How does a binder hold on to a helical surface where greasy methionines and aromatic rings lie beside amides and charged groups? It has to cover the nonpolar side chains without stranding the polar ones away from water. That is the problem posed by our target, a winged helix-turn-helix transcriptional regulator from Methanolobus vulcani, and the binder is a nanobody. Every structure and every effect on binding here is computed, not measured.

Target: MKSTFMEKQFNTFLDALNNETRIKMLKIICENSMHISQIARELNVSVPVVSKHAAILEDANLISRKVFGKSHVLSVKDKNVLSNTVYYNDMVYNEREKYSNIRISEDYSKVYSTIQRLMSA

Starting nanobody: QVQLQESGGGLVQAGGSLRLSCAASGRTSSNLVMGWFRKAPGKEREFVAAIILFISQIYYADSVKGRFAFSRDNAKNTVYLQMNSLKPEDTAVYYCVASSGFIDSPYDSGEYNYWGQGTQVTVSS

Predicted complex (target, then binder):
């Protein structure tokens, strides 16, 4: 299987979303840009944990960061990132034979199920 | 089979703006990348912009960065190209394009399986 630029972007995207805390972070940041400390309070996790997850999301180009002194404000790059993932799930599932990377198909199903559960709650 | 319908082309003064639209219909579920190419008389097709739809990653040609903005409306299966600060050099037929699955490079016209009929953009001085 040839490793293409798009497959690397797709895998980076899936790896970033293959974590329930990161999906929860995206859900609340999609509603409003947020300080890291606010995210930590909302999700009842420590600031260092949120900061680690924020770096992963930022490296995957899913969020942006503005720094105001010591305050870090996170915003999503696309407010529809989670709904887009749900929308394209049928595409990936129905076309999975074209994607020989089995990890992509399995990760997408897990990510889709998590997003579906969290967005319907 | 995917059909692409462009609109929004026309004649505009230099410095002006236009917004191109491209509506996708048919079996759009495999379109992972959509984009815009342009063709001016006597020149080869030129990459303008593209988006990897599921991650919303956008790529621009250097000649349009900062002037053109790519966006989309998933509910309408439509992508847009907002063209600001237009120059006579932007005069071309603009083609909406879509891939079928993964591609190696968004910049390569040969990677795109579906092409619209094109919409003329003319920028007068």
């Amino acid at each position: 299987m040839k490793s293409t630029f798009m497959e690397k972007q797709f895998n980076t995207f899936l790896d970033a979303l293959n974590n329930e805390t990161r999906i929860k972070m995206l859900k609340i940041i999609c509603e409003n840009s947020m300080h890291i400390s606010q995210i930590a309070r909302e999700l009842n996790v420590s600031v260092p944990v949120v900061s680690k997850h924020a770096a992963i999301l930022e490296d995957a180009n899913l969020i942006s960061r503005k720094v105001f002194g010591k305050s870090h404000v996170l915003s999503v790059k696309d407010k529809n990132v989670l709904s887009n993932t749900v929308y394209y799930n049928d595409m990936v599932y129905n076309e999975r034979e074209k994607y020989s990377n089995i990890r992509i198909s399995e990760d997408y199903s897990k990510v889709y199920s998590t997003i579906q559960r969290l967005m319907s709650a | 089979q995917v059909q692409l319908q462009e609109s929004g082309g026309g004649l505009v003064q230099a410095g002006g703006s236009l917004r191109l639209s491209c509506a996708a219909s048919g079996r759009t579920s495999s379109n992972l990348v959509m984009g815009w190419f342009r063709k001016a008389p006597g020149k080869e097709r030129e990459f303008v912009a593209a988006i990897i739809l599921f991650i919303s990653q956008i790529y621009y040609a250097d000649s349009v960065k900062g002037r053109f903005a790519f966006s989309r409306d998933n509910a309408k299966n439509t992508v847009y190209l907002q063209m600001n600060s237009l120059k006579p050099e932007d005069t071309a037929v603009y083609y909406c394009v879509a891939s079928s699955g993964f591609i190696d490079s968004p910049y390569d016209s040969g990677e795109y399986n579906y092409w619209g009929q094109g919409t003329q953009v003319t920028v007068s001085s």

Numbering runs sequentially along each chain, without an antibody scheme. Mutations are always in the nanobody, and the residues it touches always belong to the target. Each design builds on the best design so far, initially the starting nanobody.

We begin with I55L and Y59R in CDR2 and I103T in CDR3. I55 rests against the target's Q9 and F13, Y59 against F5, and I103 against M6. The resulting binder is predicted to be looser than the start. The pose shifts: L55 keeps only Q9, R59 finds no steady partner, and T103 just grazes S3 and M6. Thinner nonpolar coverage may be the cost, despite some new contacts elsewhere.

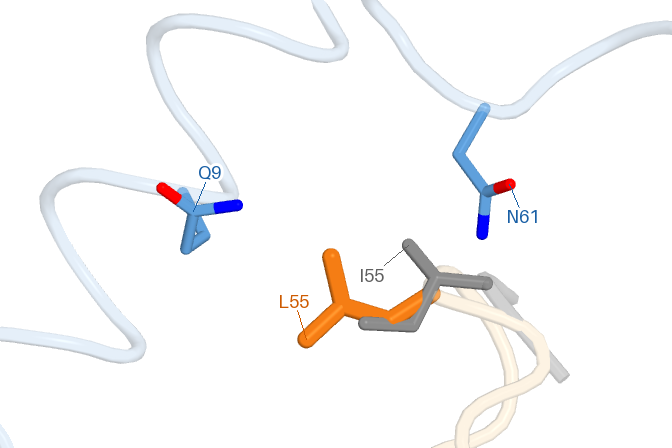
I55L near the target's Q9 and N61, with the old binder laid onto the new pose (old side chain gray, new one orange, target residues blue). Each close-up shows one of several predicted models, with close polar atoms joined by dashes; a bond that most other predictions lack is treated as absent in the text.

The next design combines F54R and I103V. F54, in CDR2, lies against the target's F10, F13 and Y88, while I103 touches M6. Predicted recognition of the target is far poorer, and no reliable pose emerges. Putting a charge among aromatic rings is the likelier problem, though the two mutations are not separated.

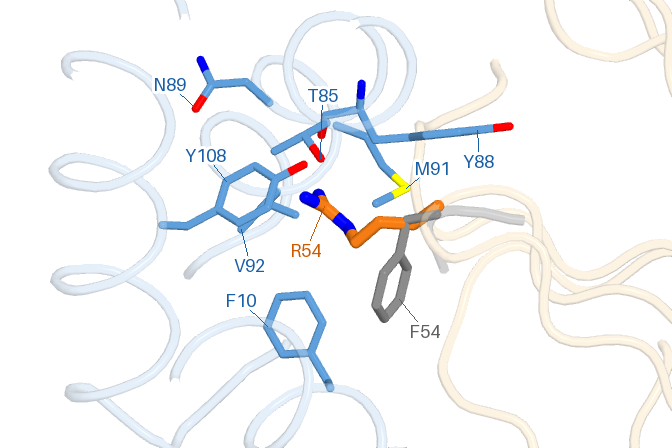
F54R laid onto the earlier pose, with target residues including F10, Y88 and M91.

N31I changes a CDR1 residue with no steady contact, and I55L again replaces the isoleucine beside Q9 and F13. This variant shows essentially unchanged computed binding. The I31 backbone hydrogen-bonds to Y88, and the binder's L32 and F54 gain contacts, but L55 only brushes Q9, and Y59 and I103 lose their partners. Gains and losses seem to cancel.

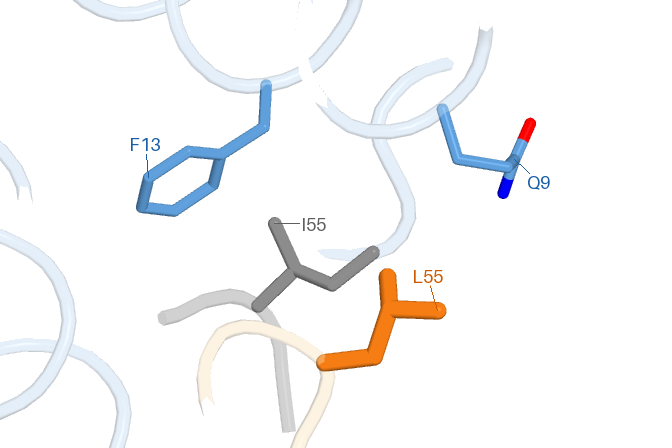
I55L beside the target's Q9 and F13.

Now come S29V and S30K in CDR1, with D104Y in CDR3. S29 grazes the target's M91, S30 meets E95, and D104 skims K2, T4 and F5. These yield a binder expected to grip about as firmly as the start. V29 brushes Y87, K30 lies against Y87 and hydrogen-bonds to N84, and Y104 rests on T4. New contacts evidently need not add up to a predicted gain.

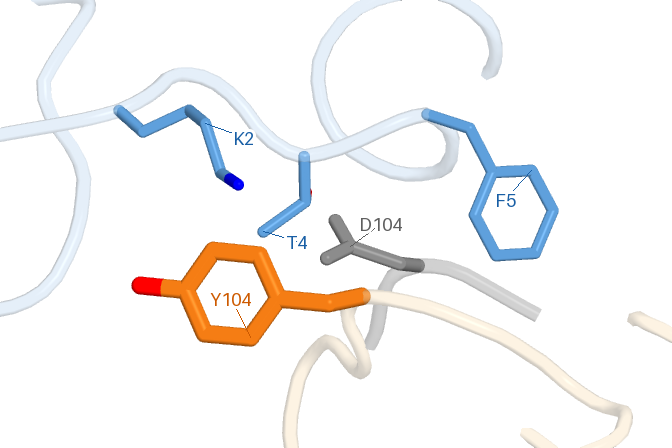
D104Y with the target's K2, T4 and F5.

S29R, L53V and I55N replace the serine near M91, a CDR2 leucine against Y88, and the isoleucine against Q9 and F13. By prediction, this variant probably binds more strongly, and it becomes the best design so far. R29 lies against Y87, while V53 hardly reaches Y88. N55 hydrogen-bonds to Q9 and, through backbone, to N61. The binder's F54 and F102 broaden their contacts, although S56 and R72 lose their bonds to the target's D78. An amide plausibly suits this polar edge, but the three mutations share the credit.

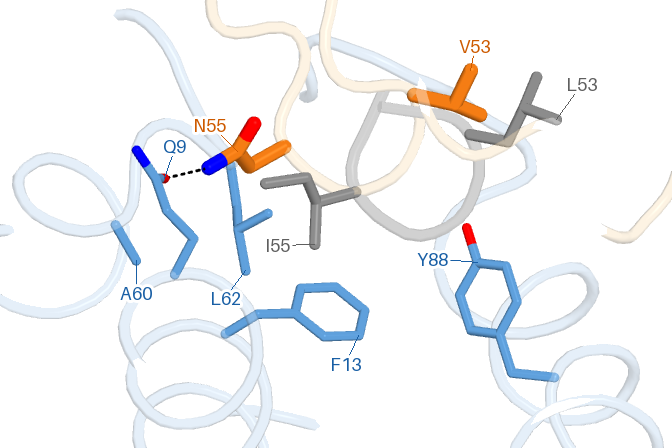
I55N and L53V with the target's Q9, F13, A60, L62 and Y88.

R29M replaces the arginine against Y87, and Y59V removes a tyrosine that now hydrogen-bonds to Q9. Swap these in and the modelled binder ends up weaker. M29 still meets Y87, but V59 has no steady partner, and the binder's L32, F54 and I103 all lose M6. Valine is probably too short to stand in for tyrosine, and it has no hydroxyl to offer.

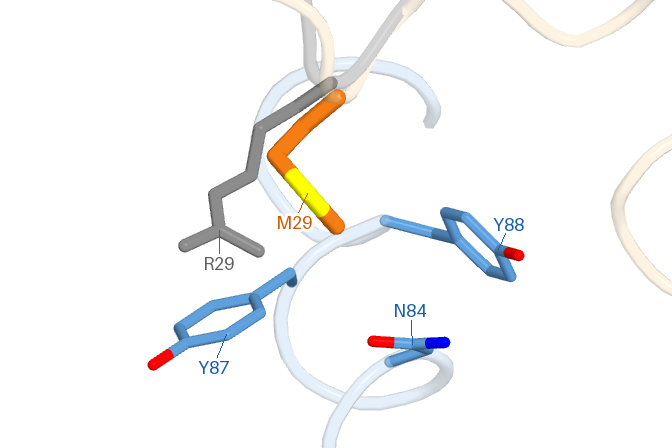
R29M near the target's N84, Y87 and Y88.

In CDR3, G101R alters a glycine with no steady contact, and F102G removes a ring touching the target's M6, E7, F10, M91 and Y99. The result is predicted to be a far looser binder than the best design so far. R101 grazes E95, and the G102 backbone hydrogen-bonds to it. That seems poor compensation for uncovering a largely hydrophobic patch.

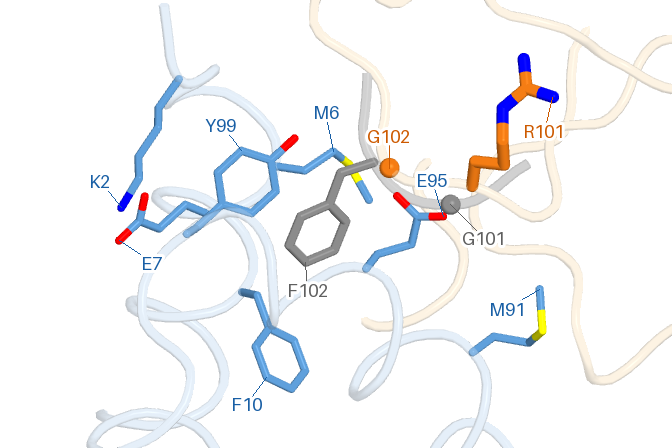
F102G and G101R with target residues including M6, F10, M91, E95 and Y99.

L32R, Y59H and F102Q touch all three loops. L32 in CDR1 contacts M6, Y88 and M91, Y59 bonds to Q9, and F102 covers the patch around M6 and F10. Computed recognition is much poorer, and the binder cannot be placed reliably. Polar replacements at 32 and 102 probably sit badly against the target's methionines.

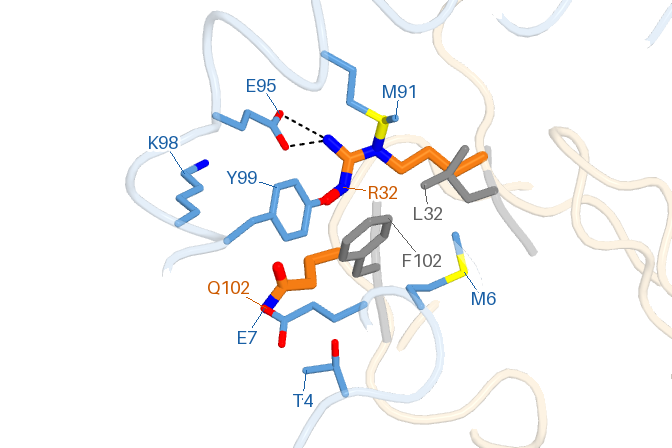
F102Q and L32R with target residues including M6, M91, E95 and Y99.

Y59P again replaces the tyrosine bonded to Q9, and G101D puts an acid in place of the non-contacting glycine. The variant shows reduced predicted binding. D101 forms a salt bridge with the target's K98, but P59 makes no steady contact, and amid other rearrangements F54 loses M6 and F102 loses M91. An exposed salt bridge competes with water and may not repay those losses.

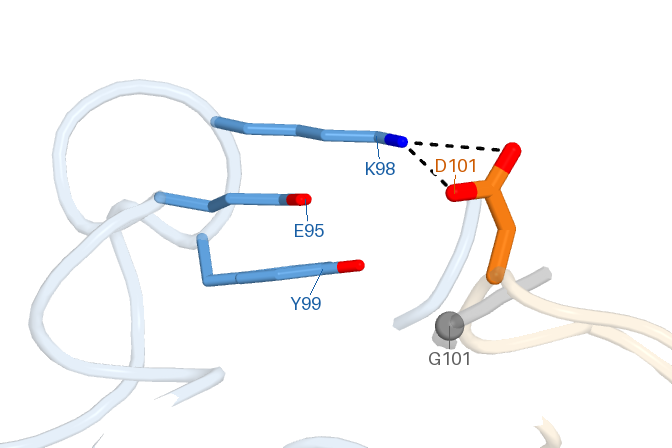
G101D with the target's E95, K98 and Y99.

R29G and N55G remove the side chains that meet the target's Y87 and Q9, respectively. They yield a binder expected to grip far less firmly. G29 only skims Y87 and Y88. G55 keeps the backbone bond to N61, but neither it nor Y59 bonds to Q9. The missing side chains probably matter, and glycines may also slacken the loops.

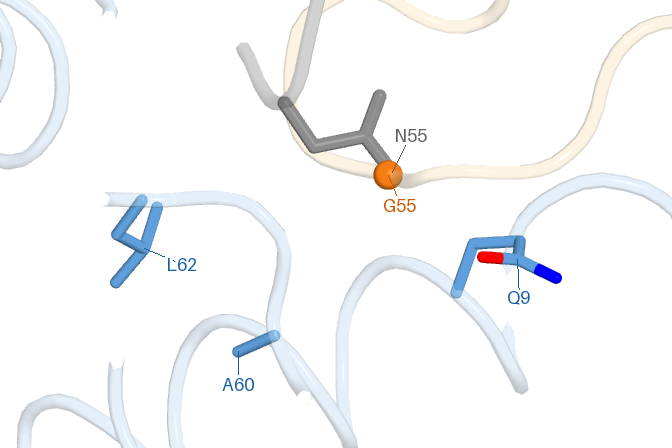
N55G with the target's Q9, A60 and L62.

S30K and N31L alter neighbors in CDR1, where S30 grazes E95 and N31 has no steady partner. This variant probably binds more strongly, according to the prediction, and both mutations are carried forward. Neither new side chain makes a steady contact, though the adjacent R29 gains a hydrogen bond to Y87. The loop may be better positioned, but their own contacts do not explain the gain.

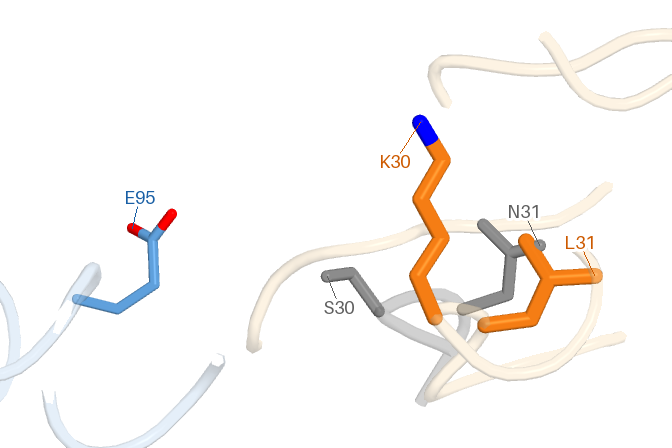
S30K and N31L with the target's E95.

Next are F54R, F102D and P106D. F54 touches the target's M6, Q9, F10, F13 and Y88, F102 touches its M6, E7, F10, M91 and I102, and P106 in CDR3 rests on its F5. Swap in these charges and the binder ends up far weaker in the model, with no trustworthy pose. Stripping water from charged groups to bury them against nonpolar surface is a likely penalty.

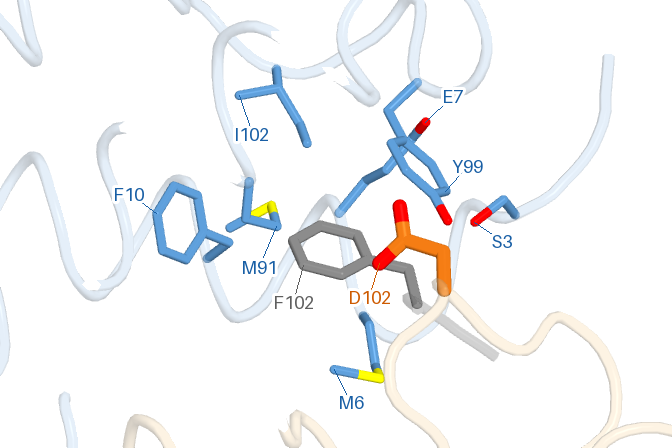
F102D laid onto the earlier pose, with target residues including M6, E7, F10 and M91.

R29K, S56F and P106A replace the arginine bonded to Y87, a CDR2 serine skimming N61, K77 and D78, and the proline on F5. The resulting binder is predicted to be looser. K29 stays against Y87 but bonds to N84 instead, F56 lies against K77 and D78, and A106 loses F5. That lost contact, or a nonpolar ring beside two charges, could be responsible.

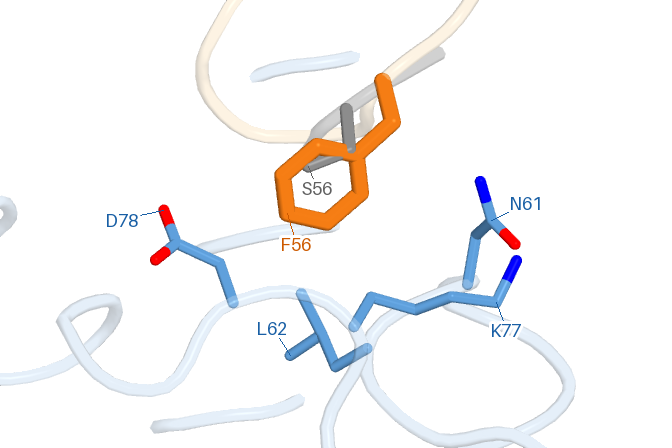
S56F with the target's N61, L62, K77 and D78.

S56H changes the same serine near K77 and D78, while F102L changes the ring over M6, F10 and M91. Predicted recognition is better, making this the best design so far. H56 rests against K77, and L102 covers M6, F10, M91 and Y99. R29 trades its hydrogen bond to Y87 for bonds to S83 and N84, while F54 lets go of Y88. Position 102 apparently needs hydrophobic bulk but not necessarily a ring, although the gain belongs to the pair.

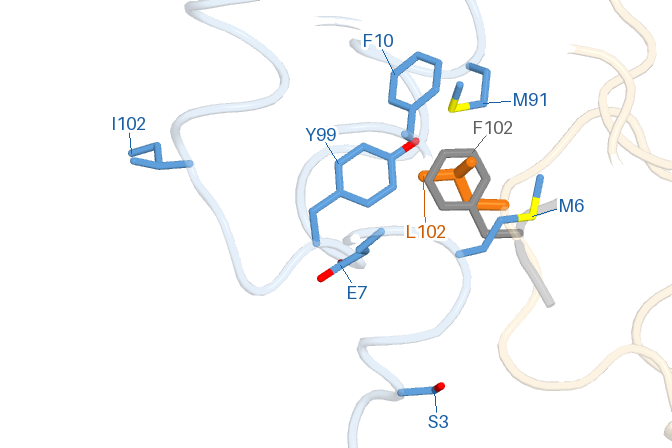
F102L with target residues including M6, F10, M91 and Y99.

R29S, H56N and L102S replace the arginine touching N80, S83, N84 and Y87, the histidine on K77, and the leucine over M6 and F10. This variant shows sharply reduced computed binding, and its pose is unresolved. The serines are probably too small and polar to do the work of the side chains they replace.

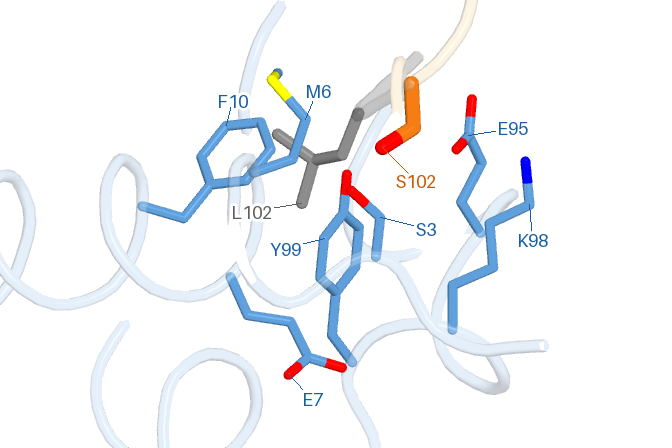
L102S with target residues including M6, E7, F10 and Y99.

R29S, H56S and L102F return those same positions, with the same partners, to their starting residues. They yield a binder predicted to grip less firmly than the best design so far. F102 covers its patch broadly, and S56 touches K77 and makes a backbone bond to N61. S29 keeps Y87 but lacks the bonds to S83 and N84, which may explain the drop. The penalty is milder than in the previous design, consistent with a need for hydrophobic bulk at 102, though position 56 also differs.

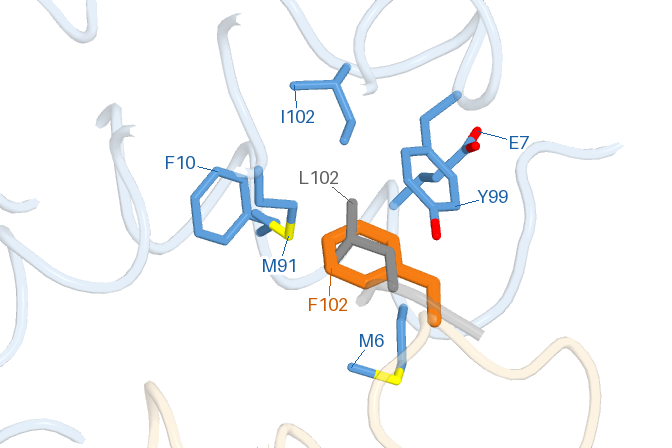
L102F with the target's M6, E7, F10, M91, Y99 and I102.

F54I and N55Q change the ring against M6, Q9, F10 and F13 and the amide bonded to Q9. The prediction is that this variant probably binds far less strongly, and it gives no dependable pose. Both mutations preserve broad chemical character, so shape and reach may matter here, though either could be the cause.

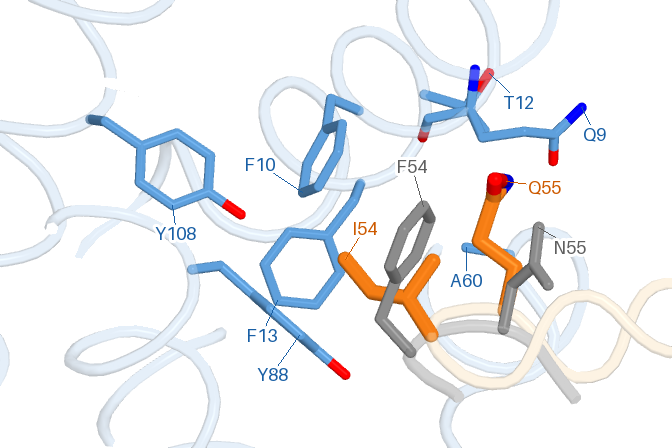
F54I and N55Q with target residues including Q9, F10, F13 and Y88.

The best design overall carries S29R, S30K, N31L, L53V, I55N, S56H and F102L. It is predicted to bind far better than the start, with a confidently modelled interface.

Final nanobody: QVQLQESGGGLVQAGGSLRLSCAASGRTRKLLVMGWFRKAPGKEREFVAAIIVFNHQIYYADSVKGRFAFSRDNAKNTVYLQMNSLKPEDTAVYYCVASSGLIDSPYDSGEYNYWGQGTQVTVSS

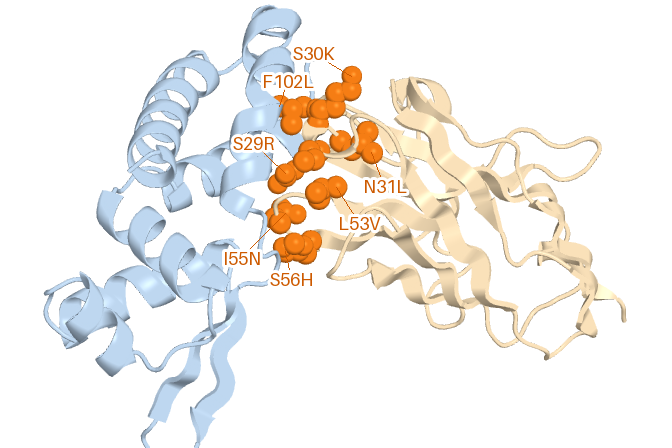
The final complex, with the target pale blue, the binder pale orange, and side chains that differ from the start as orange spheres.

For this target, the predictions favor a hydrophobic center with well-matched polar edges. On the binder, that means phenylalanine at 54 against the target's M6, F10 and F13, and leucine or phenylalanine at 102 over M6, F10, M91 and Y99, with leucine in the best combination. The binder's L32, V33, I52, I103 and P106 complete the nonpolar cover of F5, M6, Y88 and M91.

At the edges, the predictions favor asparagine at 55 and tyrosine at 59 to bond with the target's Q9, arginine at 29 to reach S83, N84 and Y87, and histidine at 56 beside K77. The framework's R72 pairs with the target's D78 in the final model. They disfavor charged or polar side chains at 54 and 102, glycine in place of a contacting side chain, and replacing Y59. Since every design changes several residues at once, these preferences are inferences from combinations.